A minibinder against a putative transcriptional regulator

The starting design is a 72-residue minibinder that lays two helices against a putative transcriptional regulator. Nothing here is measured; all structures and binding effects are predicted.

Starting design: SIENMSKKELRREIRKNFKKMRPFLKKVEKIDEEMAKRGHHHHHHEDELIMYRIHKQWGRMLDRLDRLQAQL

Target, possibly one domain of the protein: MANHITQLRTKAGIKTAKEASEKLKISAGMMYQMEEGVKKPSPTLAIKMAKLFNCTLENIFLPYNITNSDKERSEPLGARANK

Predicted starting complex, target first:
Amino acid sequence: MANHITQLRTKAGIKTAKEASEKLKISAGMMYQMEEGVKKPSPTLAIKMAKLFNCTLENIFLPYNITNSDKERSEPLGARANK
Amino acid sequence: SIENMSKKELRREIRKNFKKMRPFLKKVEKIDEEMAKRGHHHHHHEDELIMYRIHKQWGRMLDRLDRLQAQL
């Protein structure tokens, strides 16, 4: 079933889990299992996913309703609080 | 305890956990880059121990996040 990782992938313009797995340099099976909720990414993979999907670490691990309901923005991974 | 937290407290606790996780993620990224530079033939045992501890802490933090989300 589609979970929040599938939604993040799709929003980033990556249409299939296989395409995402190729960009992340992981097996397609690992990507499928993360989108099914069976496996969770390692810290290293989570960083790569947040960068690839242009989202925050909170987005990777928290359901869509947690990150959107407060309307407070989290900084994307790698961004600095600097203006 | 987690089961007594309001939804606002749960969200705040979740955000606090991610703020605490970010420095560990920077360490992971740096260690991973250093291990890639050394290649396969040279294991640095300290880096492996640090990564093992970080993975265990990461697992505990993920389990805590799952429990917090289950209360929402």
């Amino acid at each position: 079933m589609a979970n929040h990782i599938t939604q993040l992938r799709t929003k980033a313009g990556i249409k299939t889990a296989k395409e995402a797995s190729e960009k992340l340099k992981i097996s397609a099976g690992m990507m499928y299992q993360m989108e099914e909720g069976v496996k969770k990414p390692s810290p290293t993979l989570a960083i790569k996913m947040a960068k690839l999907f242009n989202c925050t670490l909170e987005n990777i691990f928290l359901p869509y309703n947690i990150t959107n309901s407060d309307k407070e923005r989290s900084e994307p991974l790698g961004a600095r609080a600097n203006k | 305890s987690i089961e007594n937290m309001s939804k606002k407290e749960l969200r705040r606790e979740i955000r606090k956990n991610f703020k605490k996780m970010r420095p560990f993620l920077k360490k992971v990224e740096k260690i991973d880059e250093e291990m890639a530079k050394r290649g396969h033939h040279h294991h640095h045992h300290e880096d492996e121990l640090i990564m093992y501890r970080i993975h265990k802490q990461w697992g505990r933090m993920l389990d805590r996040l799952d429990r917090l989300q289950a209360q929402l």

The binder's Phe18 and Leu25, on the first helix, and Trp58 and Leu62, on the second, cover a hydrophobic patch that includes target Pro43, Ile47, Leu57 and Phe61. Around it, binder Arg22, Glu29 and Asp66 form salt bridges with target Glu58, Lys51 and Lys40, respectively. Each design is made from, and compared with, the best so far, called the template.

Design 1 puts serine in place of Gln69, a second-helix residue that grazes target Phe61, Leu62, Pro63 and Ile66. Does binding drop?

Prediction: No, it climbs sharply, and this becomes the template. Ser69 only brushes target Leu62 and Ile66, but binder Met21 and Leu65 now rest against target Phe61. The shorter side chain may let the helices settle closer.

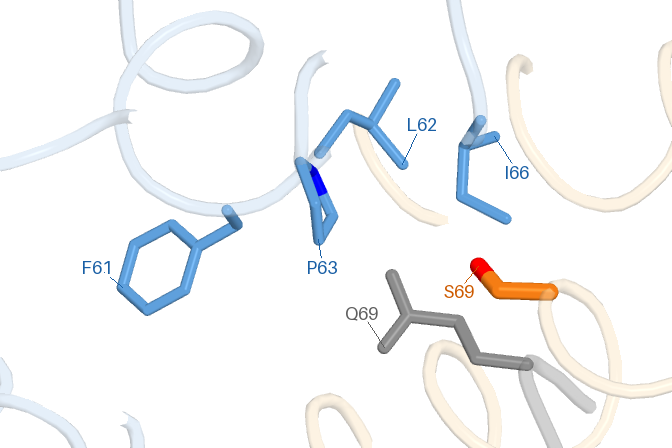
Serine (orange, new) in place of Gln69 (gray, old), with target Phe61, Leu62, Pro63 and Ile66 (blue). In every panel, a dashed line is a polar contact in that particular model; only those that persist from model to model count as bonds in the text.

Design 2 puts histidine in place of Arg22, the partner of target Glu58, and tryptophan in place of Leu25, which lies against target Pro43, Ile47 and Leu57. How does binding shift, if at all?

Prediction: It shifts far downward, and the binder cannot be placed reliably. A lost charge pair, crowding by tryptophan or both could be responsible.

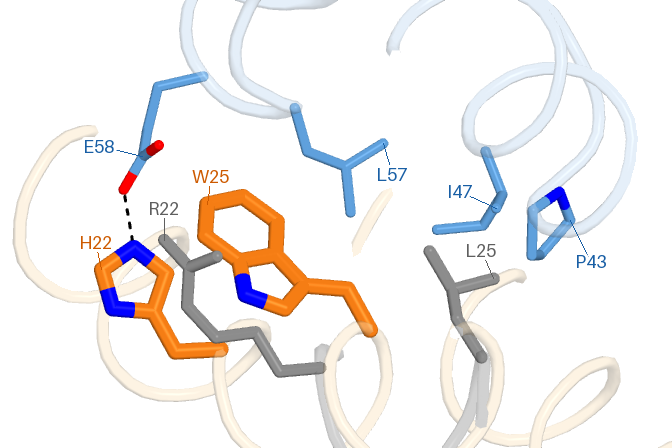
Histidine and tryptophan in place of Arg22 and Leu25, with target Pro43, Ile47, Leu57 and Glu58.

Design 3 puts alanine in place of Glu29, which leans on target Ile47 and pairs with target Lys51. Is it true that recognition suffers?

Prediction: True, and badly. Ala29 touches target Thr44, but the salt bridge is gone, as is the hydrogen bond from binder Trp58 to the backbone of target Pro41. Glutamate probably helps hold the wider interface in register.

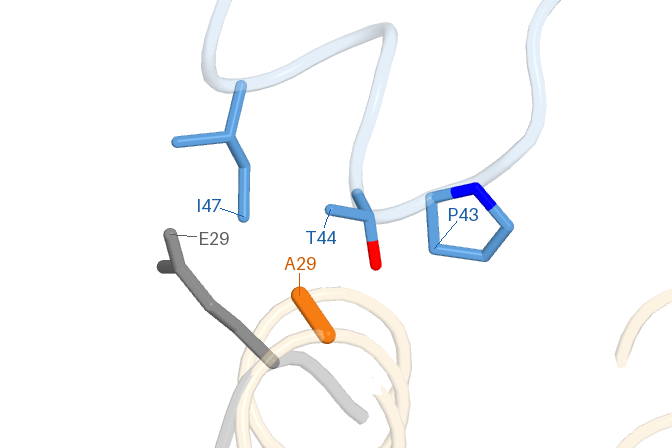
Alanine in place of Glu29, the old binder overlaid on the new pose, with target Pro43, Thr44 and Ile47.

Design 4 puts valine in place of Ser69, which skims target Leu62 and Ile66. What is the consequence for binding?

Prediction: Improvement. Val69 nestles against target Ile66, although binder Leu65 loosens from target Phe61. A compact nonpolar group seems to suit this hydrophobic neighbor. This design becomes the template.

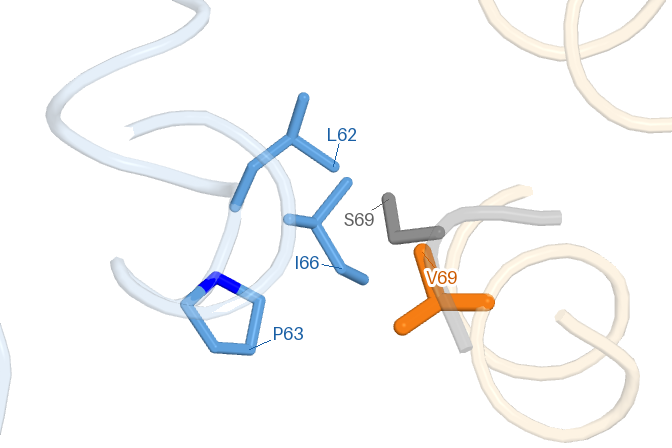
Valine in place of Ser69, with target Leu62, Pro63 and Ile66.

Design 5 puts valine in place of Asp32, a first-helix residue resting on target Thr44. Does binding drop?

Prediction: No, it holds about steady, and the template stays. Val32 hardly reaches target Thr44, suggesting that this contact contributes little.

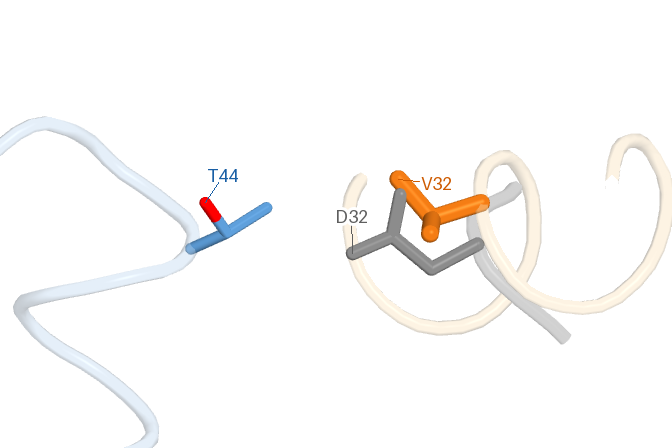
Valine in place of Asp32, with target Thr44.

Design 6 puts glutamine in place of binder Leu62, which presses against target Lys40 and Phe61. Which way, if any, does binding shift?

Prediction: Steeply downward. Gln62 only grazes both, binder Met21 leaves target Phe61, and binder Trp58 loses its hydrogen bond. A polar amide is probably a poor cover for an aromatic ring and lysine's hydrocarbon stem.

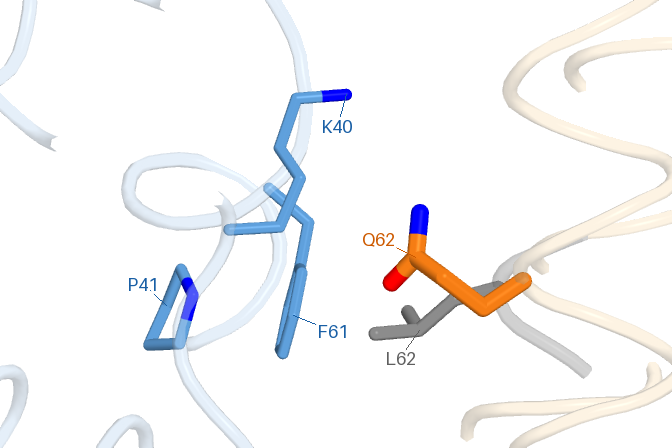
Glutamine in place of binder Leu62, with target Lys40, Pro41 and Phe61.

Design 7 puts glutamate in place of Arg22 and aspartate in place of Glu29, the partners of target Glu58 and Lys51. True or false: recognition is impaired?

Prediction: True, severely. Glu22 brings negative charge near target Glu58, while the shorter Asp29 makes no salt bridge and scarcely meets target Ile47. Repulsion and lost reach may both contribute.

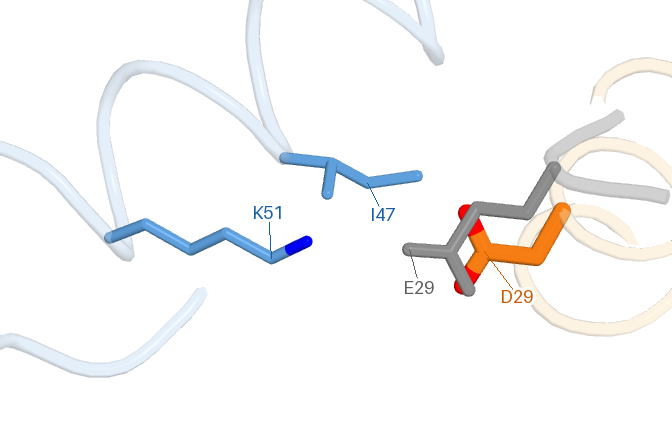
Aspartate in place of Glu29, with target Ile47 and Lys51.

Design 8 puts tryptophan in place of Asp66, which pairs with Lys40 in a target loop. What verdict describes the effect on binding?

Prediction: Decline. The fall is large, and no trustworthy pose emerges. Tryptophan cannot supply the charge, and its bulk may also obstruct the loop.

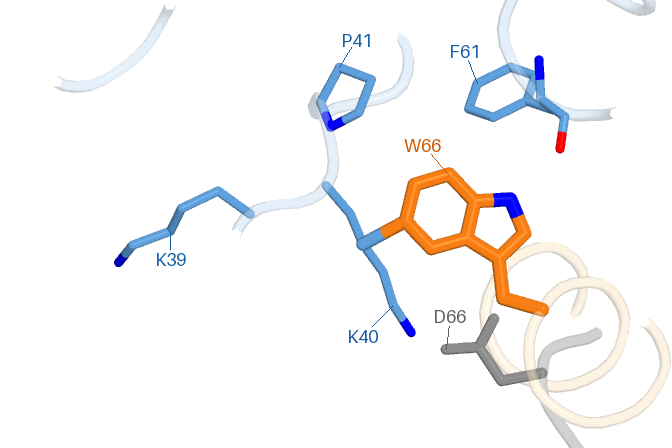
Tryptophan in place of Asp66, with target Lys39, Lys40, Pro41 and Phe61.

Design 9 puts serine in place of His44, a second-helix residue with no lasting target contact. Does binding drop?

Prediction: Yes, it drops. Ser44 is likewise out of contact, while binder Arg11 gains a salt bridge to target Asp70, and binder Val28 and Asp32 gain interactions with target Thr44. The contacts do not explain the decline.

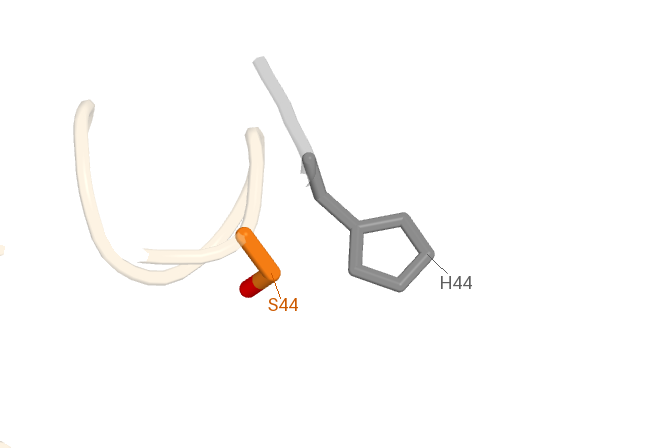
Serine in place of His44, the old binder overlaid on the new pose, with no target residue near enough to draw.

Design 10 puts glycine in place of Asp32, which touches target Thr44, and tyrosine in place of Trp58, which hydrogen-bonds to target Pro41 and covers target Ser42, Pro43, Ala46 and Phe61. How does binding shift, if at all?

Prediction: It shifts far downward. Tyr58 keeps the hydrogen bond but misses target Ala46, Gly32 has no stable contact, and binder Phe18 leaves target Leu57. Glycine may loosen the helix, or the smaller ring may cover too little.

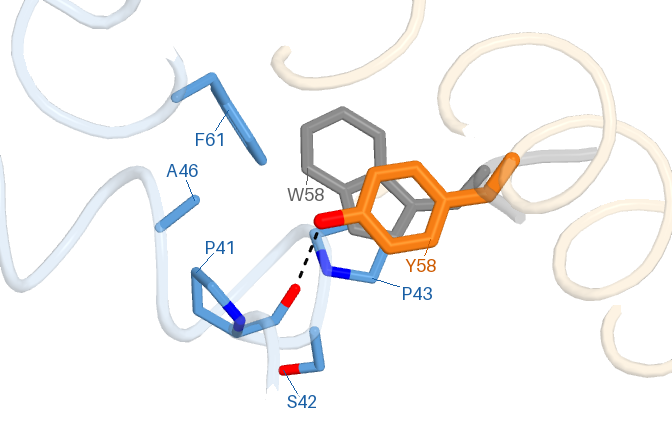
Tyrosine in place of Trp58, with target Pro41, Ser42, Pro43, Ala46 and Phe61.

Design 11 puts leucine in place of Phe18, which sits among target Leu57, Glu58, Phe61 and Leu62. Is it true that this impairs recognition?

Prediction: True, greatly, and the binder's placement becomes uncertain. Leucine is also hydrophobic, so the site apparently needs the ring's size or flat shape.

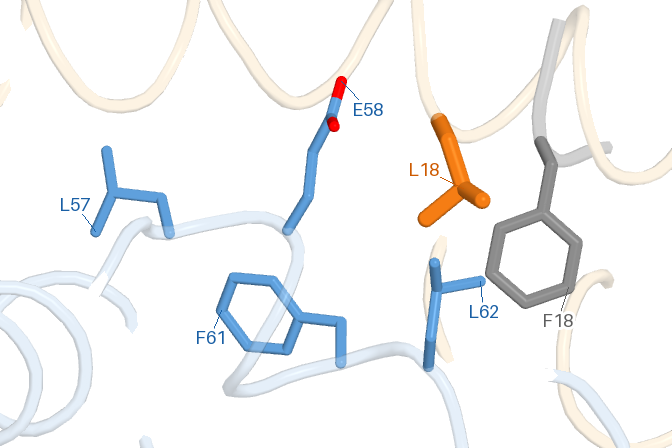
Leucine in place of Phe18, with target Leu57, Glu58, Phe61 and Leu62.

Design 12 puts tyrosine in place of Leu25, which contacts target Pro43, Ile47 and Leu57. What follows for binding?

Prediction: Decline. The loss is large: Tyr25 keeps target Ile47 and Leu57 but not Pro43, and binder Trp58 loses its hydrogen bond. The larger side chain may wedge the surfaces apart.

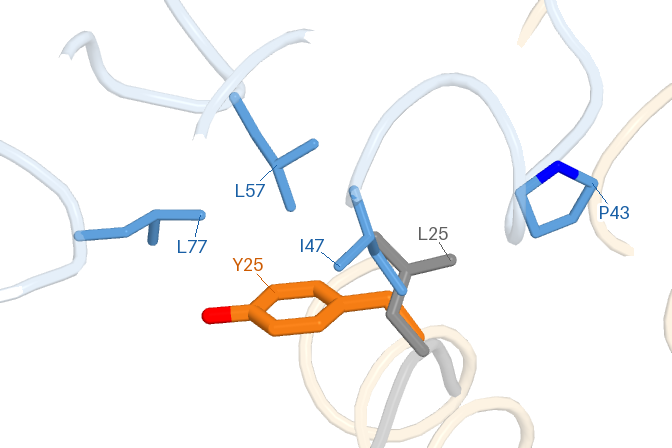
Tyrosine in place of Leu25, with target Pro43, Ile47, Leu57 and Leu77.

Design 13 puts leucine in place of Glu29, which engages target Ile47 and Lys51, and isoleucine in place of Leu65, which brushes target Phe61 and Leu62 from the second helix. Does binding drop?

Prediction: Yes, sharply. Leu29 still lies against target Ile47 but cannot form the salt bridge, and Ile65 grazes only target Leu62. The missing charge is a plausible cause, though either replacement could contribute.

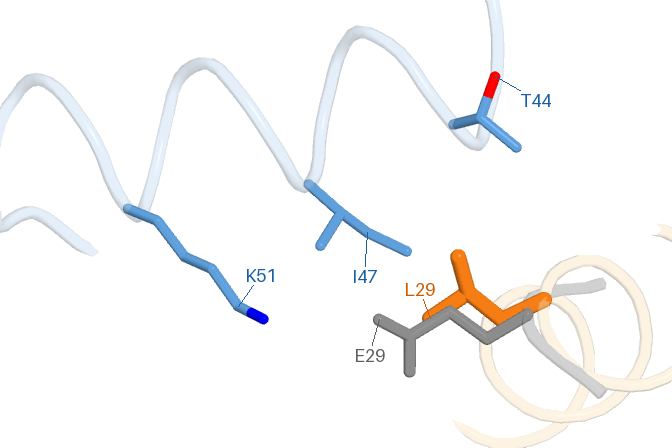
Leucine in place of Glu29, with target Thr44, Ile47 and Lys51.

Design 14 puts phenylalanine in place of that same Glu29, beside target Ile47 and Lys51. Does binding shift, and which way?

Prediction: It shifts far downward. The ring makes only glancing contact with both, so hydrophobic bulk appears to be no substitute for the charge pair.

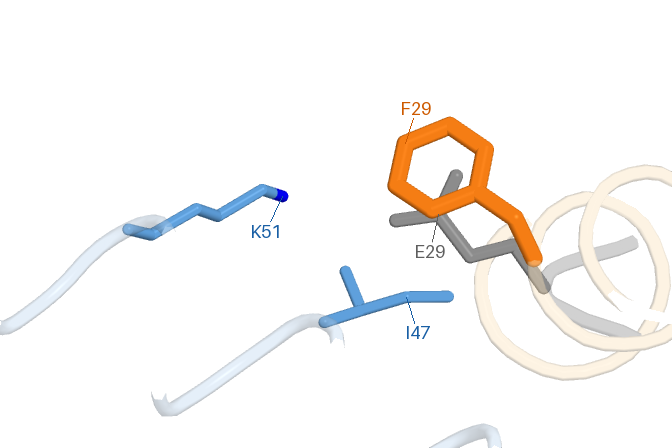
Phenylalanine in place of Glu29, with target Ile47 and Lys51.

Design 15 puts aspartate in place of Phe18 and phenylalanine in place of binder Leu62, two residues that share contact with target Phe61. True or false: recognition suffers?

Prediction: True, heavily, with no dependable pose. Burying a charge in the hydrophobic patch is probably costly, and the new ring may add crowding.

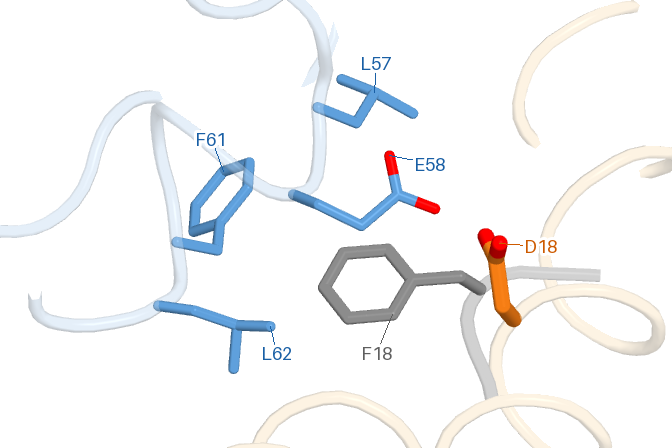
Aspartate in place of Phe18, overlaid on the earlier pose, with target Leu57, Glu58, Phe61 and Leu62.

Design 16 puts leucine in place of Ile14, a first-helix residue grazing target Leu62, and tyrosine in place of Trp58, the hydrogen-bond partner of target Pro41. What is the effect on binding?

Prediction: None. The result is about level, so the template stays. Leu14 settles against target Leu62, and Tyr58 keeps the hydrogen bond. Binder Leu25 and Leu65 gain target Phe61, while binder Phe18 loses target Leu57. Glycine may therefore be the problem in Design 10, unless Leu14 offsets a cost of tyrosine here.

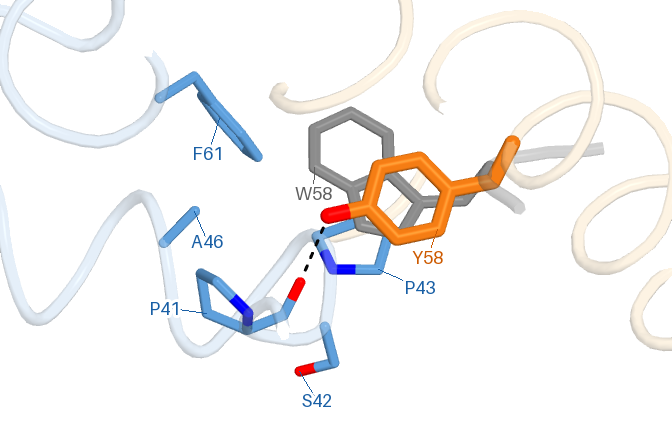
Tyrosine in place of Trp58, with target Pro41, Ser42, Pro43, Ala46 and Phe61.

Design 17 puts alanine in place of Pro23, a first-helix residue without stable target contact, and asparagine in place of His55, which skims target Ser42 and Pro43 from the second helix. Does binding drop?

Prediction: No, it climbs, and both replacements enter the template. Contacts at these positions are unchanged and do not explain the gain. Removing proline may steady the helix, but neither replacement is tested alone.

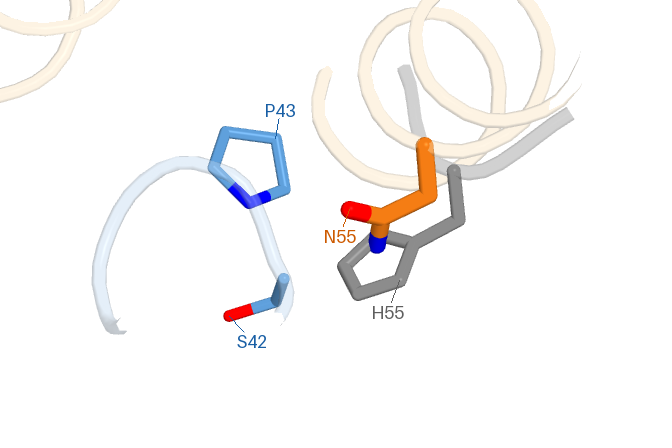
Asparagine in place of His55, with target Ser42 and Pro43.

Design 18 puts leucine in place of Asn17, a first-helix residue with no persistent target contact. How does binding shift, if at all?

Prediction: It does not shift appreciably, probably because Leu17 also stays off the target. The template is kept.

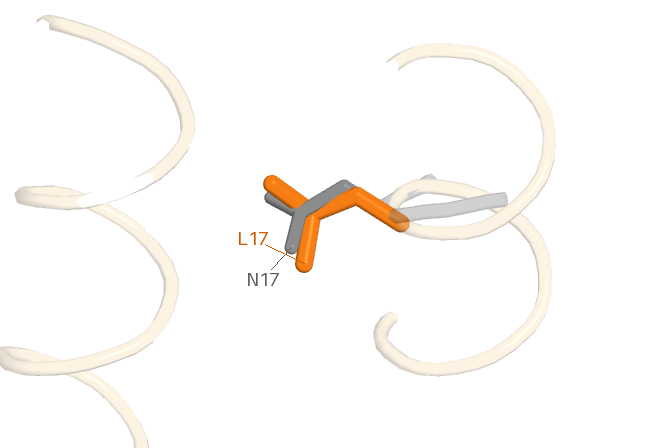
Leucine in place of Asn17, the old binder overlaid on the new pose, with no target residue near enough to draw.

The best overall is Design 17, predicted to bind far better than the start, with a confidently modelled interface. It carries alanine in place of Pro23, asparagine in place of His55 and valine in place of Gln69.

Final design: SIENMSKKELRREIRKNFKKMRAFLKKVEKIDEEMAKRGHHHHHHEDELIMYRINKQWGRMLDRLDRLVAQL

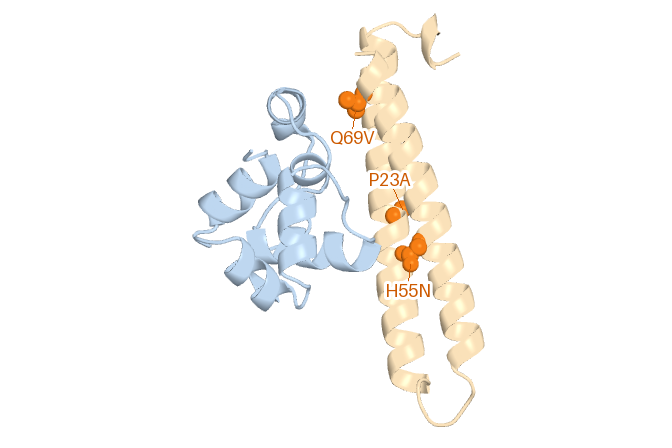
The final complex, target pale blue and binder pale orange, with side chains that differ from the start as orange spheres.

Against this target, the predictions favor a closely fitted hydrophobic center over target Pro43, Ile47, Leu57 and Phe61. On the binder, that means phenylalanine at 18, leucines at 25 and 62, and an aromatic hydrogen-bond donor at 58, where tyrosine matches tryptophan only in the design that also has Leu14. Around this center, they favor keeping binder Arg22, Glu29 and Asp66 opposite target Glu58, Lys51 and Lys40. The evidence is broadest for Glu29, while Arg22 is never replaced alone.

The predicted gains lie outside the center, with compact, nonpolar valine at binder position 69 and with Ala23 and Asn55 together. The predictions argue against a smaller residue at 18, a large ring at 25, a polar one at 62, serine at 44, possibly glycine at 32, and replacements that break those salt bridges.